A tyrosine on a helix stood at the center of this site. Four of the starting binder's residues touched it, so its aromatic ring and hydroxyl group shaped much of what follows. It belonged to a RusA family crossover junction endodeoxyribonuclease from *Bacteroides* sp., an enzyme family that cuts branched DNA junctions. The binder was a nanobody, a single antibody domain that usually meets its target through three loops, CDR1 to CDR3. Residues are numbered sequentially along each chain.

Target sequence: MNEYNFKINPCPAPRMTQSDRWNKRPVVQRYFAFRDELKYLAYLNGCEGIPGTLDAIIFSIPMPKSWSNKKRAEMEGTAHTQTPDLDNLLKAFLDALCPQDSYIHCIGKLKKVWSKEGNIHLKICKNSNVTLH

Starting binder sequence: QVQLAESGGGLVQPGGSLRLSCSASGGISNIAAMGWYRQAPGKQRELVASILLSLTGTTNYADSVKGRFTISRDNVEKRVYLEMNNLKPEDTAVYYCNAFKGNKVYWGQGTQVTVSS

Co-folded model of the target and the binder:
Amino acid sequence: MNEYNFKINPCPAPRMTQSDRWNKRPVVQRYFAFRDELKYLAYLNGCEGIPGTLDAIIFSIPMPKSWSNKKRAEMEGTAHTQTPDLDNLLKAFLDALCPQDSYIHCIGKLKKVWSKEGNIHLKICKNSNVTLH
Amino acid sequence: QVQLAESGGGLVQPGGSLRLSCSASGGISNIAAMGWYRQAPGKQRELVASILLSLTGTTNYADSVKGRFTISRDNVEKRVYLEMNNLKPEDTAVYYCNAFKGNKVYWGQGTQVTVSS
């Protein structure tokens, strides 16, 4: 069974505008930087692709620096119920690793949680041998 | 498609310094990352350092070189540099530049670095 932990701050996919083709807004620049970084982390970790069935995708969102150490300890691993939206996080993840993602039909667990540091956890079946694009 | 050219290798005494350079040419648009690997005789090729060519410029280093080696980039020219300081005999190897584009890895021909008294 293949499990990956990409040490990266999760990034939501933005709503793209026509003007972004000429003068990309900072949110769009961060999104493309995220995609490049995630592709490279996948390469470094031997993640060769995303199969049509995924066991888990868990987004770990860095806690605000303004929180006390006591609050940070209490909130670690708990549900993240604020923006960015989970669907936008998933879209950015799939945009990076699955340019043609119509074959994906099942994600067993999809969560976002508070964490000390940013991470994306991916769990796939090791023996699937699904050709991934 | 992507062609890589390394330079800057050579012979140096322990404690010395070298600067490696790698230039990418050919189909260089959308190169996501570049880096340096090394291979000593009888050993497997190992990552030394890598750098994203994105806005973040995130770097990654092998533990054995942290604090001694620094990777940097020139995104306009699609070049990367490896500043190697406080060189040790165990750093002796052929150093290879690589580039990551389109989920493929491209390799240079390598440059020899020899650290010997």

Structures and outcomes alike were computed, not measured: a model scored predicted interfaces, and the changes in binding were read from those scores.

The tyrosine was the target's Y40. In the starting model, the binder's A33 (CDR1), S50 and L52 (CDR2) and F100 (CDR3) all packed against it, and S50 also hydrogen-bonded to it. Around it on the target lay the acidic D36 and E37, the basic K39 and a second tyrosine, Y43. Each step below began from the running best, which at first was the starting design.

## Step 1: L52S

As for L52S, the binder ended up with much worse predicted binding than the running best, which stayed as it was. L52, in CDR2, had packed on the target's E37 and Y40. The model found no reliable placement for S52, so its new contacts could not be read. A likely reason is that serine, small and polar, could not replace leucine's greasy surface beside Y40.

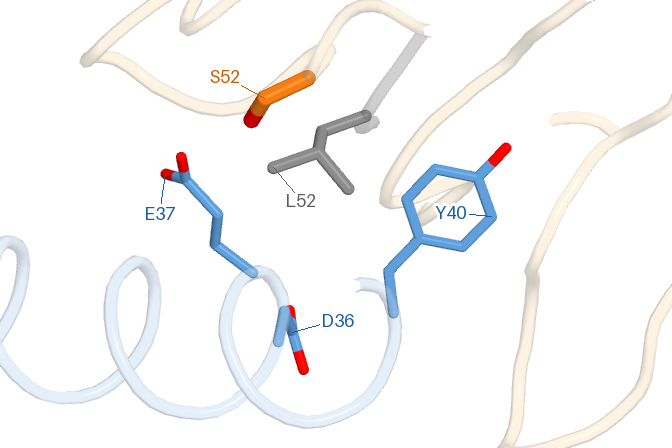
Close-up of L52S near the target's D36, E37 and Y40, with the old side chain in gray, the new one in orange and the target's residues in blue. Throughout, dashed lines are the polar contacts of just the one model drawn; the text goes by what most predictions agree on, which may be fewer bonds.

## Step 2: A32N

Following A32N, this binder was predicted to bind the target far more weakly, and the replacement was dropped. A32 sat in CDR1 and packed on the target's D36. The pose around N32 was too uncertain to interpret. Asparagine is bulkier and more polar than alanine, and the spot beside D36 probably suited a small side chain better.

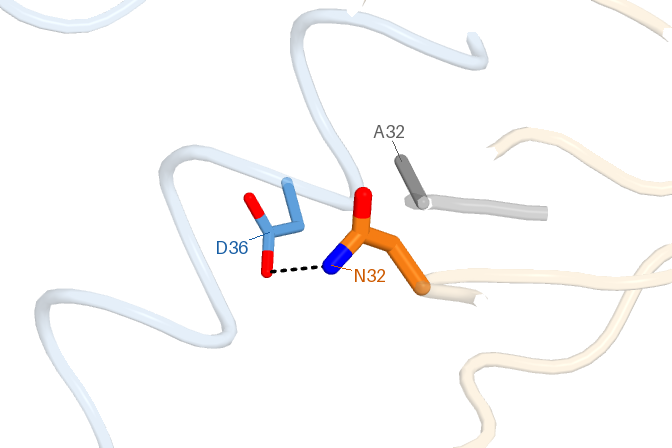
Close-up of A32N beside the target's D36.

## Step 3: S50E

Carrying S50E, the binder was, in relation to the running best, severely impaired in predicted binding, so S50 was kept. This CDR2 serine had both packed on and hydrogen-bonded to the target's Y40. With E50, no trustworthy arrangement emerged. Glutamate is larger than serine and negatively charged, and either property could have upset a close fit against the tyrosine.

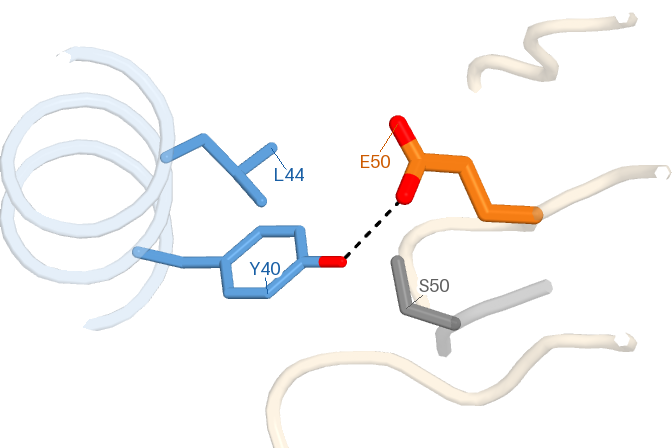
Close-up of S50E near the target's Y40 and L44.

## Step 4: N98Q

With N98Q in place, predicted binding to the target was stronger than for the running best, and the replacement was carried forward. N98, in CDR3, had made only marginal contact with the target's Y43. Q98 formed a hydrogen bond to it. Glutamine has the same amide group as asparagine on a longer side chain, and that extra length may be what allowed the bond.

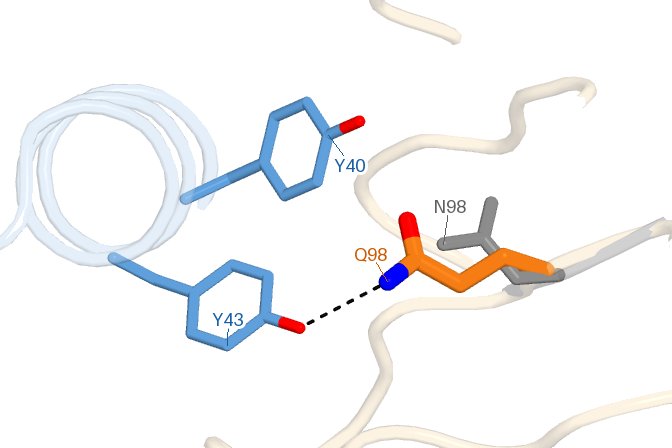
Close-up of N98Q near the target's Y40 and Y43, with the old binder laid onto the new pose.

## Step 5: M34V

M34V rendered the binder no more or less sticky toward the target, by prediction, and the running best kept M34. This CDR1 methionine had no lasting contact with the target, and V34 only grazed Y40. Exchanging one hydrophobic side chain for another, with so little contact at stake, plausibly left little to gain or lose.

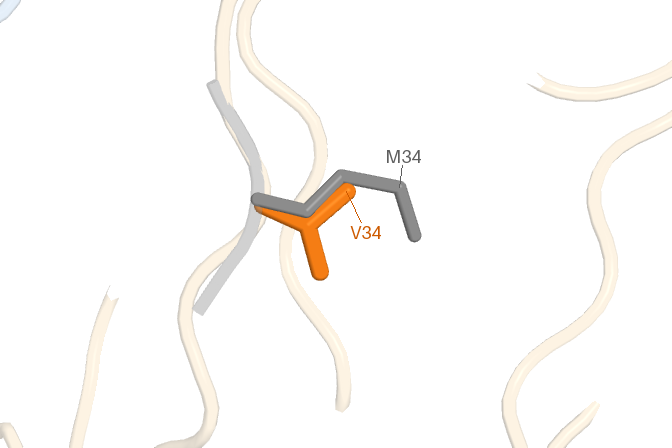
Close-up of M34V, where no target residue is close enough to be drawn.

## Step 6: L55G

The binder was changed by L55G. What followed for predicted binding was no net effect, and L55 stayed. In the running best this CDR2 leucine packed on the target's A33, whereas G55 had only a slight contact with E37. Glycine has no side chain to pack with, so the contacts alone did not explain why the loss seemed to cost nothing.

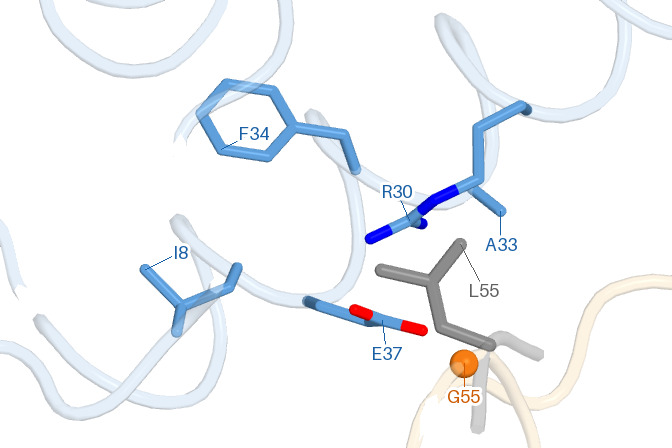
Close-up of L55G near the target's I8, R30, A33, F34 and E37.

## Step 7: A33D

As for A33D, the binder ended up binding much worse by prediction, and the running best was unchanged. The binder's A33, in CDR1, packed on the target's Y40. No dependable position could be modelled for D33. Aspartate is larger than alanine and charged, which probably made it a poor neighbor for the tyrosine's ring.

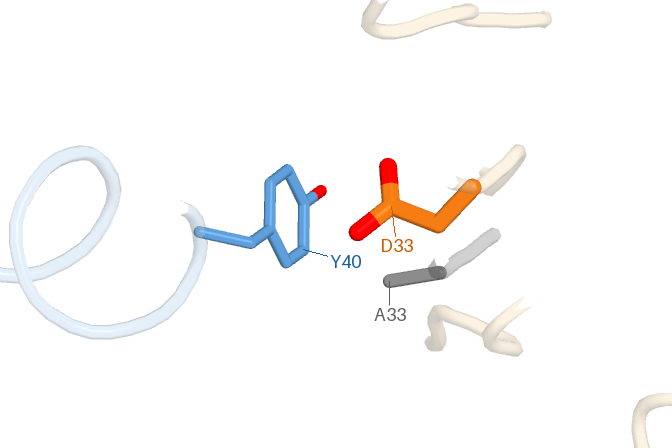
Close-up of A33D beside the target's Y40.

## Step 8: F100L

Following F100L, this binder was predicted to bind the target far more weakly, so F100 remained. This CDR3 phenylalanine packed on the target's K39, Y40 and Y43, the widest set of contacts made by any one binder residue in the starting model. The contacts of L100 could not be modelled with confidence. Leucine is hydrophobic but not aromatic, and the loss of the flat ring between two tyrosines and a lysine is the likeliest cause.

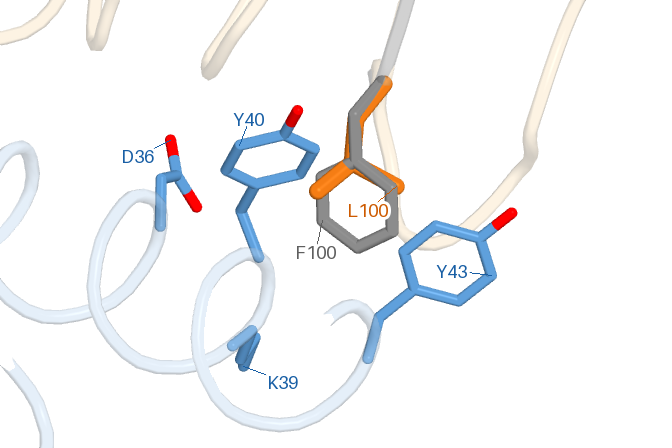
Close-up of F100L near the target's D36, K39, Y40 and Y43, with the variant laid onto the earlier design's pose.

## Step 9: A33P/L55I

Carrying A33P/L55I, the binder was, in relation to the running best, badly impaired in predicted binding, and neither replacement was kept. A33 had packed on the target's Y40 and L55 on its A33. Neither P33 nor I55 settled into a convincing pose. Because the two came together, the damage could not be assigned to either, although proline's rigid backbone may have disturbed the CDR1 loop.

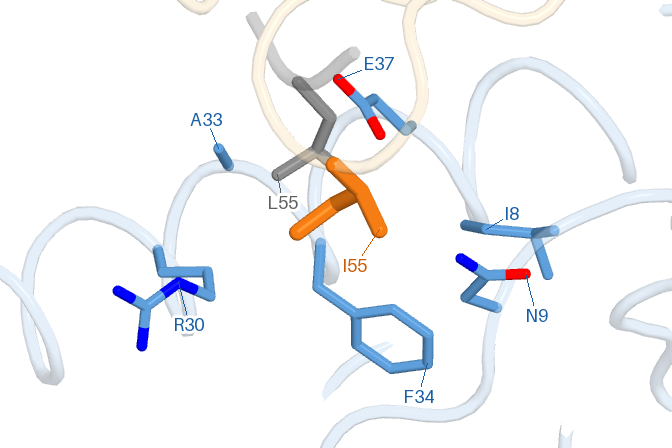
Close-up of L55I near the target's I8, N9, R30, A33, F34 and E37.

## Step 10: S54T/F100W

With S54T/F100W in place, predicted binding to the target was stronger than for the running best, and both replacements were carried forward. In CDR2, T54 kept the hydrogen bonds that S54 had made to the target's E37, one of them from the backbone, but lost its packing on A33. In CDR3, W100 kept the packing of F100 on K39, Y40 and Y43 and added hydrogen bonds to D36, including one to its backbone. Elsewhere, the binder's L47, L52 and L55 gained packing on L44, L41 and R30. Tryptophan offers a larger aromatic surface and an N–H group, which may have helped, but this step could not separate its share from that of T54.

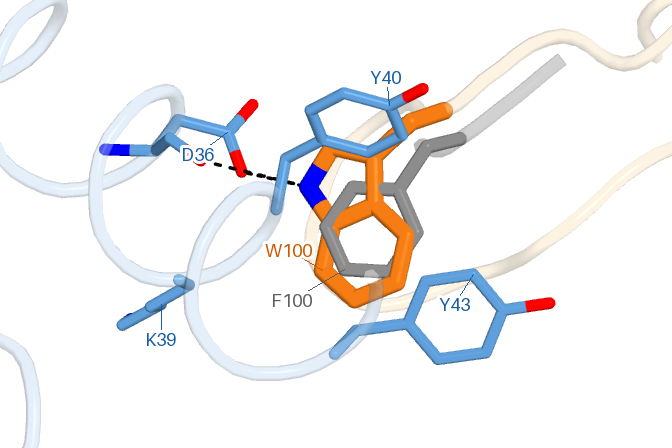
Close-up of F100W near the target's D36, K39, Y40 and Y43.

## Step 11: A33G

A33G rendered the binder stickier toward the target, by prediction, and became part of the running best. The residue's own contact shrank: A33 had packed on the target's Y40, while G33 hardly met it. S50 lost its packing on Y40 too. In exchange, the binder's Y37 packed on L44 and Q98 gained a hydrogen bond to Y40. One reading is that the smaller glycine relieved crowding near Y40 and let other residues fit better.

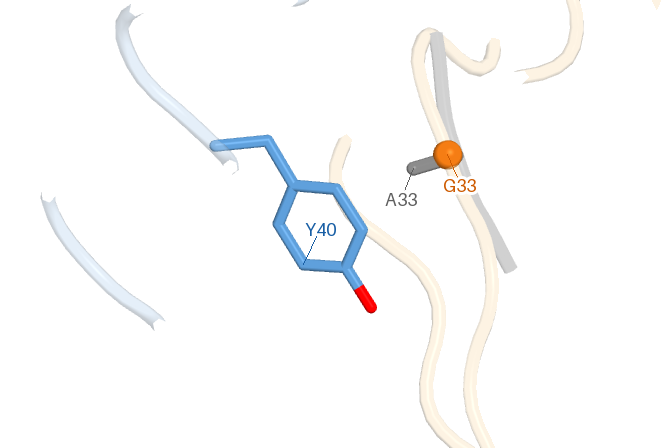
Close-up of A33G beside the target's Y40.

## Step 12: L52Y

The binder was changed by L52Y. What followed for predicted binding was a large impairment, and L52 was kept. In the running best, L52 packed on the target's E37 and L41. The model gave no clear view of how Y52 would sit. Tyrosine is bulkier than leucine and carries a hydroxyl group, so it may not have fitted the space that leucine filled.

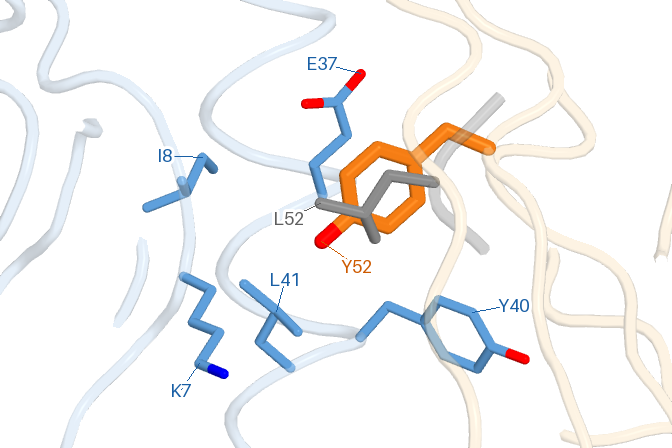
Close-up of L52Y near the target's K7, I8, E37, Y40 and L41.

## Step 13: L53Y

As for L53Y, the binder ended up binding much worse by prediction, and L53 stayed. This CDR2 leucine made only slight contact with the target's E37, and so did Y53. The contacts therefore did not explain the size of the drop.

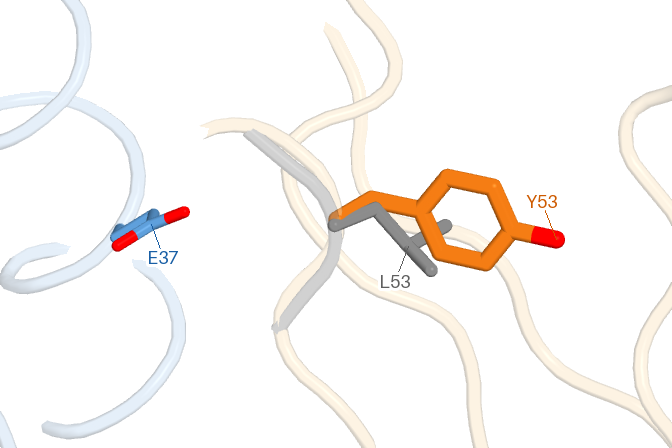
Close-up of L53Y beside the target's E37.

## Step 14: L52N

Following L52N, this binder was predicted to bind the target far more weakly, and the replacement was dropped. Here the new contacts could be read. N52 still packed on the target's E37 and gained a hydrogen bond to it, but lost the packing on L41. Around it, S50 packed on Y40 and L44, and M34 formed a backbone hydrogen bond to Y40. Against that, A32 lost its packing on E37, T54 its backbone hydrogen bond to E37, and Q98 its hydrogen bond to Y43. Asparagine is polar, and a new hydrogen bond apparently did not make up for leucine's hydrophobic contact.

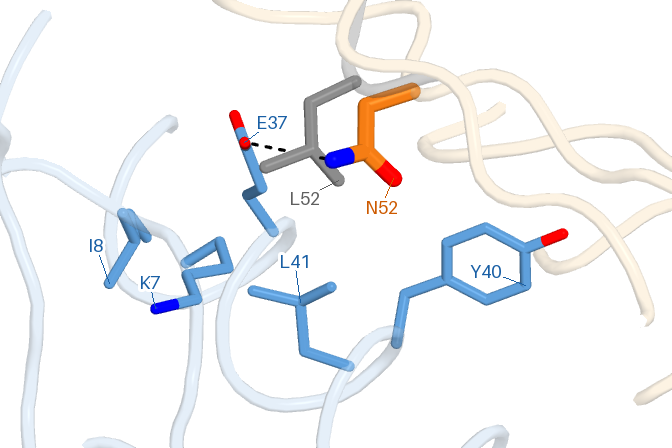
Close-up of L52N near the target's K7, I8, E37, Y40 and L41.

## Step 15: T58S

Carrying T58S, the binder was, in relation to the running best, unchanged in predicted binding, and T58 was retained. T58, in CDR2, packed on the target's K7, while the side chain of S58 hydrogen-bonded to K7's backbone. Serine keeps threonine's hydroxyl but lacks its methyl group, so one modest contact may simply have been traded for another.

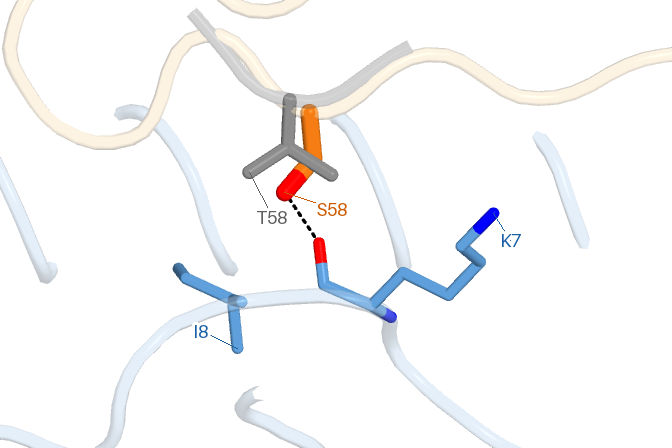
Close-up of T58S near the target's K7 and I8.

## The final design

The overall best was the design reached at step 11, which carried N98Q, S54T, F100W and A33G. Its predicted binding was far stronger than that of the starting design, and its interface was modelled with confidence.

Final binder sequence: QVQLAESGGGLVQPGGSLRLSCSASGGISNIAGMGWYRQAPGKQRELVASILLTLTGTTNYADSVKGRFTISRDNVEKRVYLEMNNLKPEDTAVYYCQAWKGNKVYWGQGTQVTVSS

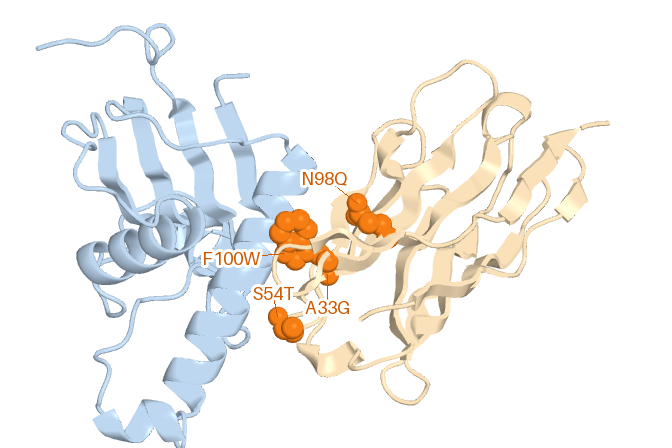
The whole final complex, with the target in pale blue, the binder in pale orange and the side chains that differ from the start as orange spheres.

## What this target wants from a binder

The predictions favored a large aromatic side chain at position 100, set against the target's K39, Y40 and Y43. Leucine there was predicted to be much worse. Tryptophan looked promising, though it was tested only alongside S54T. At position 98, glutamine was favored for its hydrogen bonding to the target's tyrosines.

Position 52 called for leucine, which packed on E37 and L41 in the final model. Serine, asparagine and tyrosine all fared much worse, so both polarity and bulk looked risky there. In CDR1, small residues were favored: alanine at 32 and glycine at 33. Asparagine at 32 and aspartate at 33 were predicted to be very harmful, while proline at 33 was tested only with L55I. Position 50 favored the small serine over glutamate.

Threonine at 54 kept hydrogen bonds to E37, but its own contribution remained unknown. Position 53 was best left as leucine, for reasons the contacts did not show. Positions 34 and 58 tolerated the single conservative replacements tried. Position 55 tolerated glycine, but only in an earlier design, before L55 had gained its fuller set of contacts.